# An antibody Fv against a DUF1801 domain protein

The starting design is an antibody Fv that sits across a DUF1801 domain-containing protein from the Terrabacteria group. None of the structures or effects described here comes from experiment; all are model predictions.

Target sequence: MATGKQHPHTAMPSTDELRELIARLHPHHEALYLATHALVLDAVPDVRSEVDLVDGSIGYGARQFGYGGWGMAALQAHKGYVSLFFMQGVELPDPDEVLEGSGKLLRHVKLRSVETLETRAVALRALLSAAKGLHAS

Starting design: VH: QVQLVQSGAEVKKPGSSVKVSCKASGYFFDYLNINWVRQAPGQGLEWIGQIEPYDGKTNYNAKFQGRVTITVDKSTTTAYMELSSLRSEDTAVYFCAGTIEFYEDRVINYWGQGTTVTVSS VL: DIQMTQSPSSLSASVGDRVTITCKASQDIGDNLAWYQQKPGKAPKFLIYYADELKWGVPDRFSGSGSGTDFTLTISSLQPEDFATYFCQQSKSYPLTFGQGTKLEIK

Structure prediction before any mutation:
Amino acid sequence: MATGKQHPHTAMPSTDELRELIARLHPHHEALYLATHALVLDAVPDVRSEVDLVDGSIGYGARQFGYGGWGMAALQAHKGYVSLFFMQGVELPDPDEVLEGSGKLLRHVKLRSVETLETRAVALRALLSAAKGLHAS
Amino acid sequence: QVQLVQSGAEVKKPGSSVKVSCKASGYFFDYLNINWVRQAPGQGLEWIGQIEPYDGKTNYNAKFQGRVTITVDKSTTTAYMELSSLRSEDTAVYFCAGTIEFYEDRVINYWGQGTTVTVSS
Amino acid sequence: DIQMTQSPSSLSASVGDRVTITCKASQDIGDNLAWYQQKPGKAPKFLIYYADELKWGVPDRFSGSGSGTDFTLTISSLQPEDFATYFCQQSKSYPLTFGQGTKLEIK
């Protein structure tokens, strides 16, 4: 980064940011959130991420890979599940039909357990890879 | 995080128009659908319309069709609502209000501070 | 247009009480129902979406329930800061419509 502090733009939120983000999550929900975050980082190891404490979300790929300020993906906590959003999900190939939503741009996958995350892991990695490459020239 | 900051209070005569601005703070203006909602003194909430900055599509409440125009300026991340042919019953607080697809479609997630419009003779 | 009717119009309760506010839609809206809190002189505050999903940071004493046409907002143990007017809003179709509001007064 051209103008950051001593730690400009890390790919991982600080431990304190993660603790604050997940402080209100149910214990099983916390594990699911962190496991999904880890899957994203493993699938796109060069992705930058940032925390939004107001909405309880982690954004991925802001101003990377040809994306604007919203980035390529976001992970958001809900009371009973986590959602992995694909910011231009309408453009992604979805042969396993795991994407949900009817919006103009966004699609998401709702995850209610670590078991579901593991069952869908191959499909999610394919979607993340496709999202990273969507705007490659 | 999204913040919506509105222009200041307006006092208008019947038959005139008012244009209220709503500045969105944040990097994600194209994904933030801007609603306008009003509240007359001591009354409930009334949805006026919405604009989607991504493609400029508008949806208006039929009650206001023909008197309202909602626009955006992407370069300043500012939405505008213009209401014409003002009447005393248009006296209300006017809110700009943001919807983002992270939650439910057509749910208002963020609210501006409100702009009081008074229409008096 | 989908009409939203709240009851009661006003309610007085003491700190620590369990309070219930209802909202009825004129037609089936599934779970497309949001709740807002508005304090005097302030903008509404988003509380609940999809009838029962709490927005991040909303206290756990708030809960929503219902589907179809009948919906309920419950505050399990009323706190002094919960004095406000509460509105439901259907998100099923345009035009977006709100209940007339329920004013909750703390004794």

Numbering runs sequentially along each chain, and binder residues are labelled heavy or light. Heavy CDR1 and CDR3 meet a hydrophobic patch that includes target W70, F85, M87 and L106, while heavy E52 and D55 form salt bridges with target K104. Light Y49 hydrogen-bonds to target H78, and light W56 rests against target L21, L25 and V54 to G56. Each mutant is made from, and compared with, the best design so far.

## Light CDR2 and the neighbouring heavy loops

What does light E53D, in CDR2, do?

Prediction: It is helpful, and this mutant becomes the best design so far. The glutamate only grazes target H78 to Y81, whereas aspartate settles against H78 and K79 and hydrogen-bonds to the K79 backbone. The shorter side chain probably places its acid group better. Heavy Y103 also gains a hydrogen bond to target Q76, although light W56 loses one to the target L53 backbone.

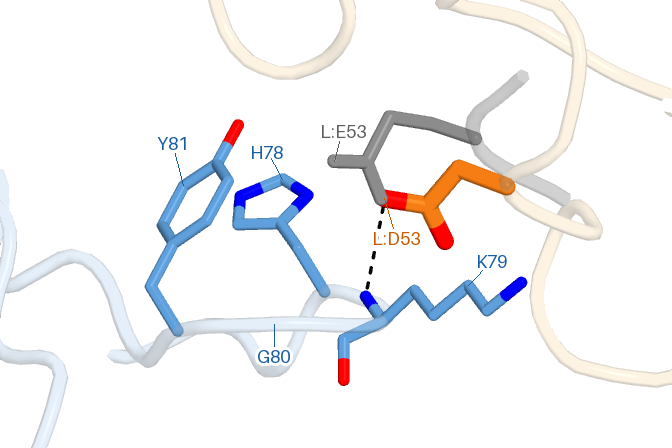
Light E53D beside target H78 to Y81, with the old side chain gray, the new one orange and target residues blue. Each close-up shows one of several predicted models, with close polar atoms joined by dashes; the description keeps to bonds found in a majority of the models.

What happens with heavy E101H, in CDR3, plus light W56T, in CDR2?

Prediction: The pair is predicted to be very harmful, leaving no reliable binding pose. Heavy E101 only skims target G101 to G103 and nearby residues, but light W56 covers target L21, R24 and L53 to G56. Threonine probably cannot fill that space, though either mutation could be responsible.

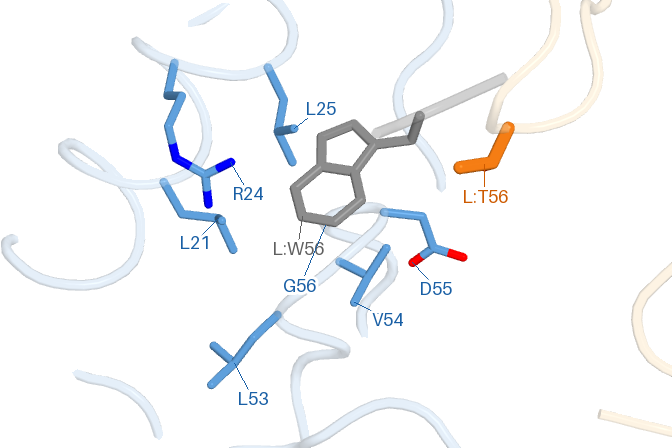
Light W56T with target L21, R24, L25 and L53 to G56.

And if heavy E101H is paired with its neighbour, heavy F102W?

Prediction: This is also very harmful, and the complex cannot be placed with confidence. Heavy F102 nestles among target W70, F85, M87 and L106, where tryptophan may be too bulky. Both mutants containing histidine fare badly, so E101H is equally suspect.

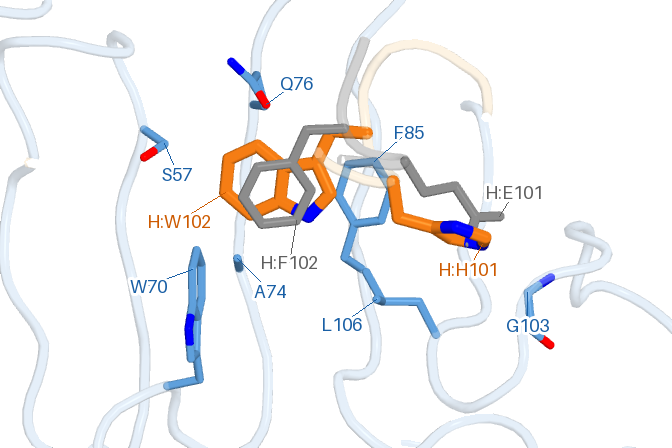
Heavy F102W and E101H, laid onto the earlier pose, near target W70, F85, G103 and L106.

How does heavy Y31F, in CDR1, fare with light D53F?

Prediction: The combination is strongly harmful, with no dependable pose. Heavy Y31 lies against target W70, M87, L105 and L106 and hydrogen-bonds to the M87 backbone. Phenylalanine keeps the ring but lacks the hydroxyl. At light 53, it replaces a small hydrogen-bonding acid with a bulky ring beside target K79.

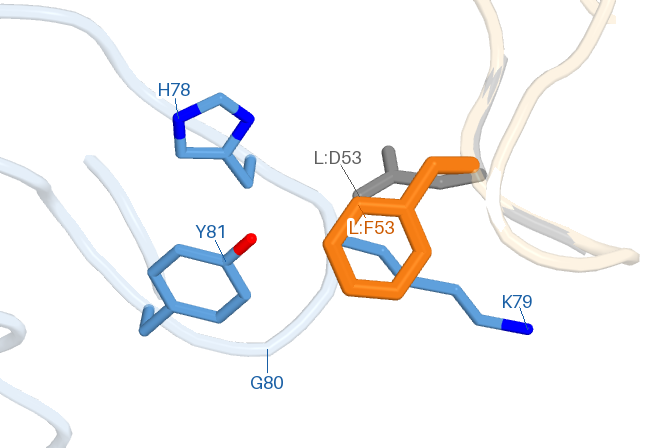
Light D53F, laid onto the earlier pose, beside target H78 to Y81.

What about light D53E together with light W56R?

Prediction: Considerable harm is expected, and the binding pose becomes uncertain. The first mutation restores the glutamate that made looser contact with target K79. The second puts a flexible positive side chain near target L21 and R24, probably a poor substitute for tryptophan's flat surface.

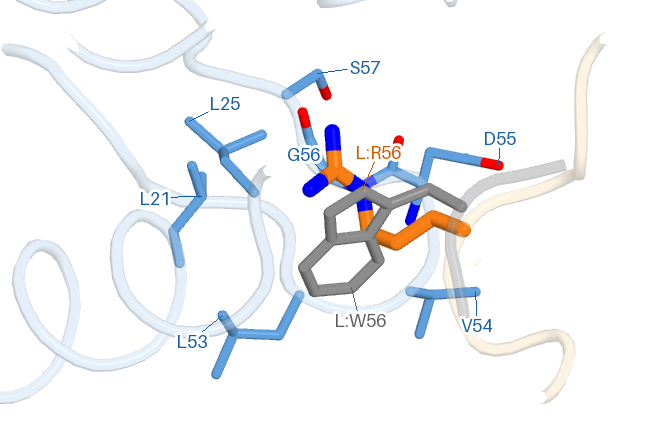
Light W56R, laid onto the earlier pose, near target L21, L25 and L53 to S57.

## Contacts around the target's tryptophan and its histidine–lysine pair

What follows from heavy F28W, in CDR1, and light Y49G, in the framework?

Prediction: The mutant is predicted to be harmful. Heavy W28 still touches target W70, but glycine gives up light Y49's packing and hydrogen bond with target H78. The pose shifts, and although light D53 now bonds to H78, light D52 loses its salt bridge to target K79. Removing the tyrosine plausibly unsettles this edge, but its effect is not isolated.

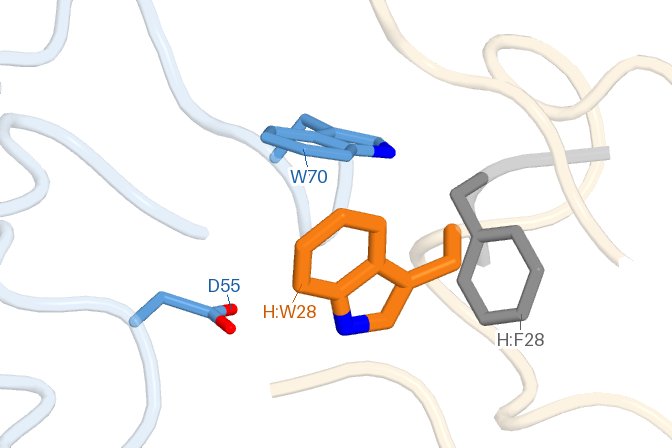
Heavy F28W with target D55 and W70.

How do light D52E and light K55I, both in CDR2, affect the design?

Prediction: Together they are very harmful. The longer acid merely brushes target K79, losing the salt bridge, and isoleucine cannot replace lysine's hydrogen bond to the target V54 backbone. The Fv shifts. Heavy E101 gains backbone hydrogen bonds at target K104 and L105, but these apparently do not compensate.

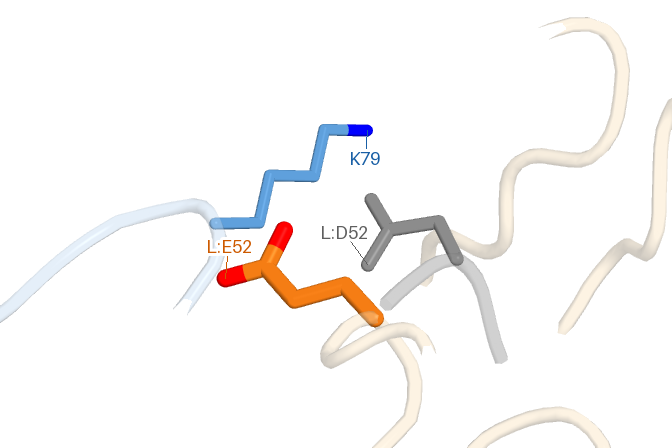
Light D52E beside target K79.

What does heavy F28A do alone?

Prediction: It is strongly harmful. Alanine still reaches target W70, but heavy F102 loses contact with target W70, M87 and L106. In this design, shrinking the side chain seems to disturb how CDR3 sits on the hydrophobic patch.

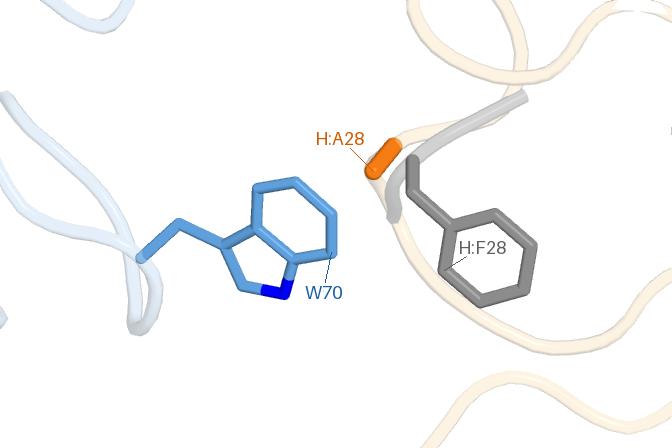
Heavy F28A beside target W70, with the old binder laid onto the new pose.

And light D53Y alone?

Prediction: This substitution is predicted to be very harmful, and no trustworthy pose emerges. Aspartate's snug fit against target H78 and K79 apparently cannot be reproduced by a large aromatic ring. That suggests D53F could have been enough to spoil the earlier double mutant.

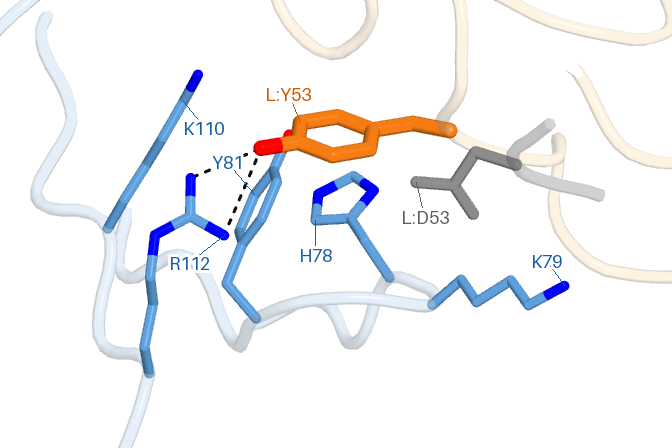
Light D53Y with target H78, K79, Y81, K110 and R112.

## The third loops and their surroundings

What is the effect of heavy Y31F with heavy I100F, in CDR3?

Prediction: The pair is harmless but brings no gain, so it is not kept. Heavy F31 retains the tyrosine's hydrophobic contacts without its hydrogen bond to target M87. Heavy F100 trades isoleucine's contact with target W70 for glancing contact with M87 and L106. The hydroxyl at heavy 31 appears dispensable here.

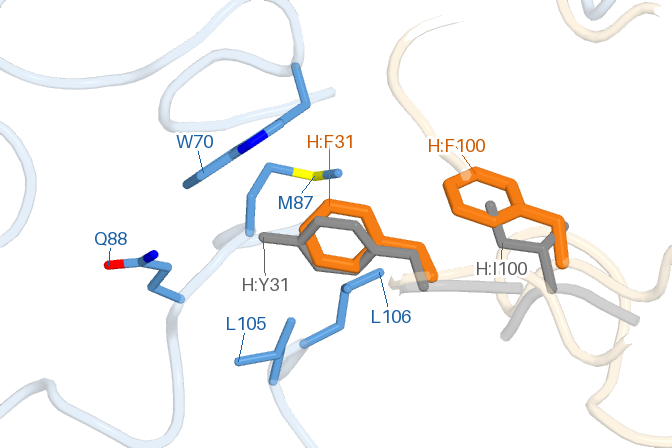
Heavy Y31F and I100F near target W70, M87, Q88, L105 and L106.

How does light D53E behave alongside light S91A, in CDR3?

Prediction: The result is harmful. Glutamate leans on target Y81 instead of H78 and K79, and heavy Y103 loses its hold on target Q76. Light 91 makes no lasting target contact as either residue. The reversion is the likelier cause, since it undoes the gains seen with aspartate.

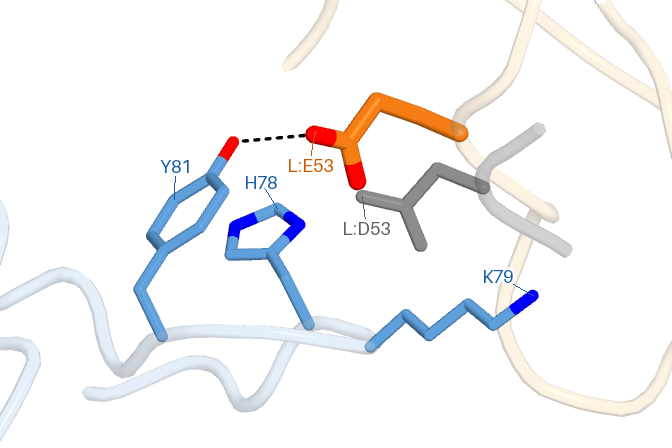
Light D53E with target H78, K79 and Y81.

What if heavy Y103N, in CDR3, is combined with light Y49Q?

Prediction: These mutations are predicted to be harmful. Asparagine loses the tyrosine's hydrogen bonds to target D55 and Q76, presumably because it is too short. Light Q49 bonds to target Y81 instead of H78. The pose moves, and the salt bridge from light D52 to target K79 breaks.

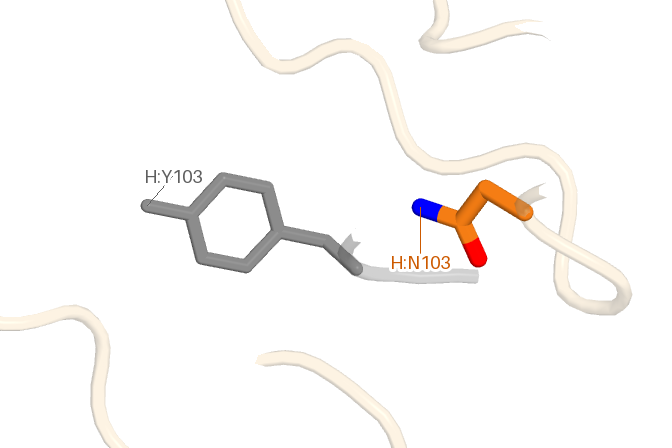
Heavy Y103N, with the old binder laid onto the new pose and no target residue close enough to draw.

## Heavy CDR1 and its partner loops

What comes of heavy Y31G with heavy D55E, in CDR2?

Prediction: The mutant is severely harmful, with no convincing pose. Glycine removes the ring that covers target W70, M87, L105 and L106. Glutamate keeps the charge that pairs with target K104 but changes its reach. Losing the ring seems the larger disruption, though the two are not separated.

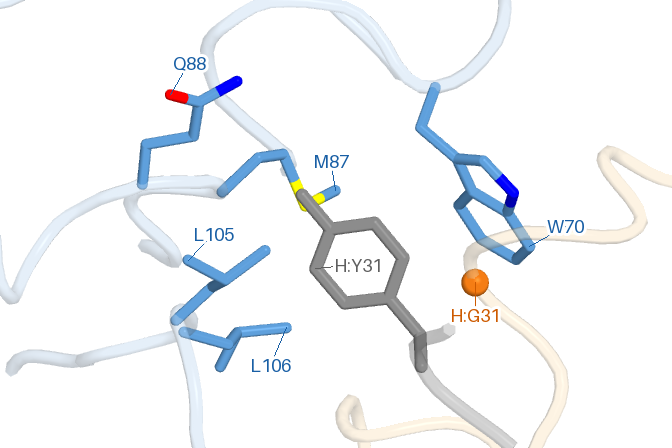
Heavy Y31G with target W70, M87, Q88, L105 and L106.

What do heavy D30I, in CDR1, and heavy D105P, in CDR3, do?

Prediction: They are helpful, and both are carried forward. Aspartate at heavy 30 hardly reaches target L105, while isoleucine makes a hydrophobic contact with it. Proline gives up a faint contact with target S102 and may stiffen CDR3. Heavy E101 gains a hydrogen bond to the S102 backbone, as heavy Y31 loses its bond to target M87. Either mutation could supply the benefit.

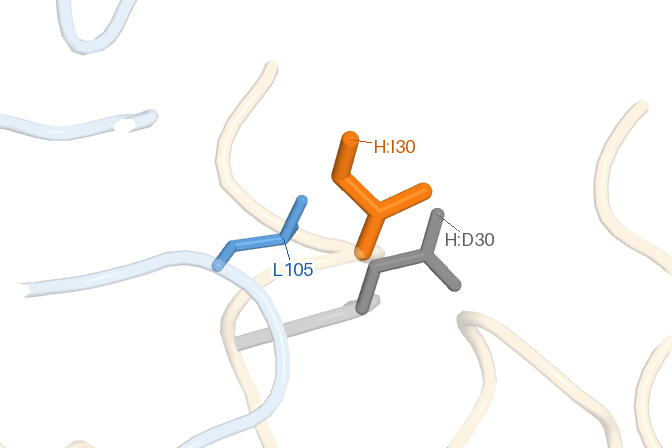
Heavy D30I beside target L105.

What happens when heavy F28A is joined by heavy P53G, in CDR2?

Prediction: The pair is predicted to be helpful and becomes part of the best design so far. Alanine keeps contact with target W70, and heavy 53 has no stable target contact before or after. Heavy Y103 and Y110 lose hydrogen bonds to target D55, so the contacts do not explain the gain. F28A was very harmful alone; glycine's flexibility, or the newly adopted heavy I30 and P105, may change how it is accommodated.

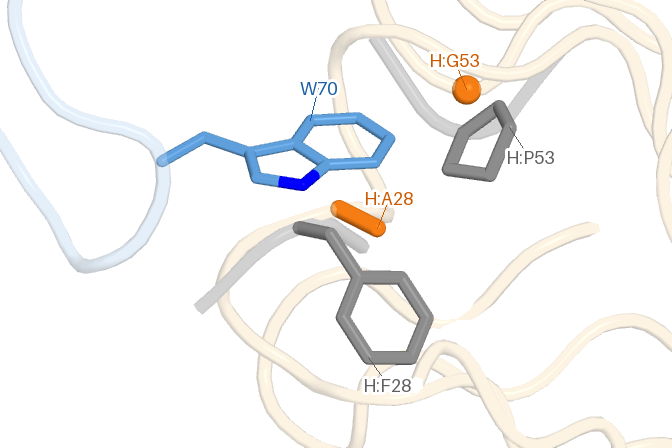
Heavy F28A and P53G, with target W70.

How do heavy A28I and heavy Y31M fare?

Prediction: This combination is very harmful. Isoleucine still meets target W70. Methionine touches target M87, L105 and L106 but not W70, which also loses contact with heavy I100. Restored hydrogen bonds to target D55 do not make up the difference, suggesting that coverage of W70 matters more.

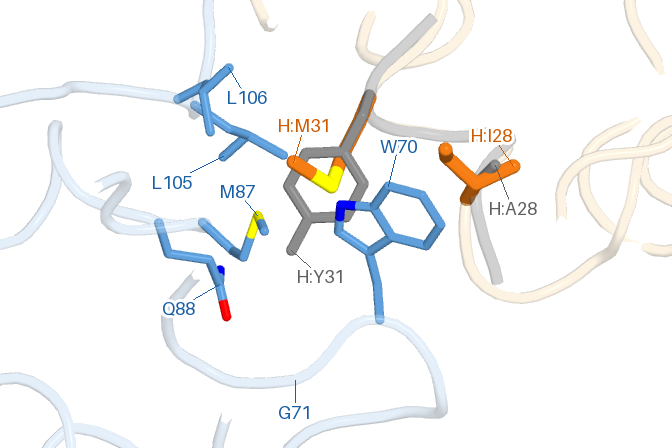
Heavy Y31M and A28I near target W70, G71, M87, Q88, L105 and L106.

## The whole interface

The overall best design carries light E53D with heavy F28A, D30I, P53G and D105P. It is predicted to be far better than the start, with a confidently modelled interface.

Final design: VH: QVQLVQSGAEVKKPGSSVKVSCKASGYAFIYLNINWVRQAPGQGLEWIGQIEGYDGKTNYNAKFQGRVTITVDKSTTTAYMELSSLRSEDTAVYFCAGTIEFYEPRVINYWGQGTTVTVSS VL: DIQMTQSPSSLSASVGDRVTITCKASQDIGDNLAWYQQKPGKAPKFLIYYADDLKWGVPDRFSGSGSGTDFTLTISSLQPEDFATYFCQQSKSYPLTFGQGTKLEIK

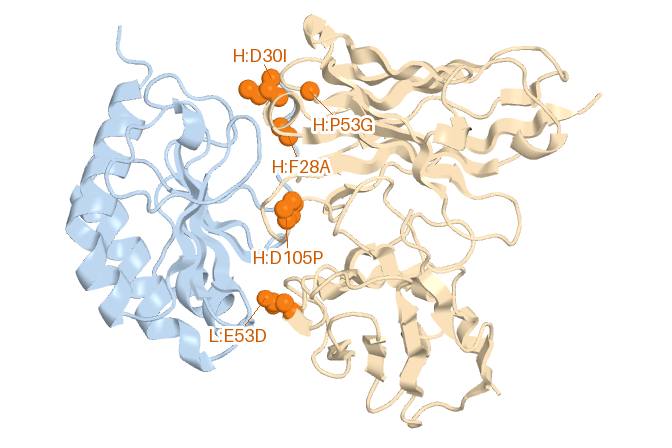
The final complex, with the target pale blue, the binder pale orange and side chains that differ from the start as orange spheres.

The predictions favor hydrophobic coverage of target W70, F85, M87, L105 and L106. This comes from an aromatic ring at heavy 31 and phenylalanine at heavy 102, supported by isoleucines at heavy 30 and 100. The best size at heavy 28 depends on the surrounding sequence.

Around that patch, they favor short acids at light 52 and 53 for target K79, tyrosine at light 49 for target H78, and tyrosine at heavy 103 for target Q76. The best design also keeps light W56 across target L21 and V54, heavy E101 bonded to target S102, and heavy E52 and D55 paired with target K104.

The clearest thing to avoid is a large ring at light 53. On the weaker evidence of paired mutations, the predictions also disfavor lengthening the light CDR2 acids, replacing light Y49 or W56, putting histidine at heavy 101, and removing the ring at heavy 31.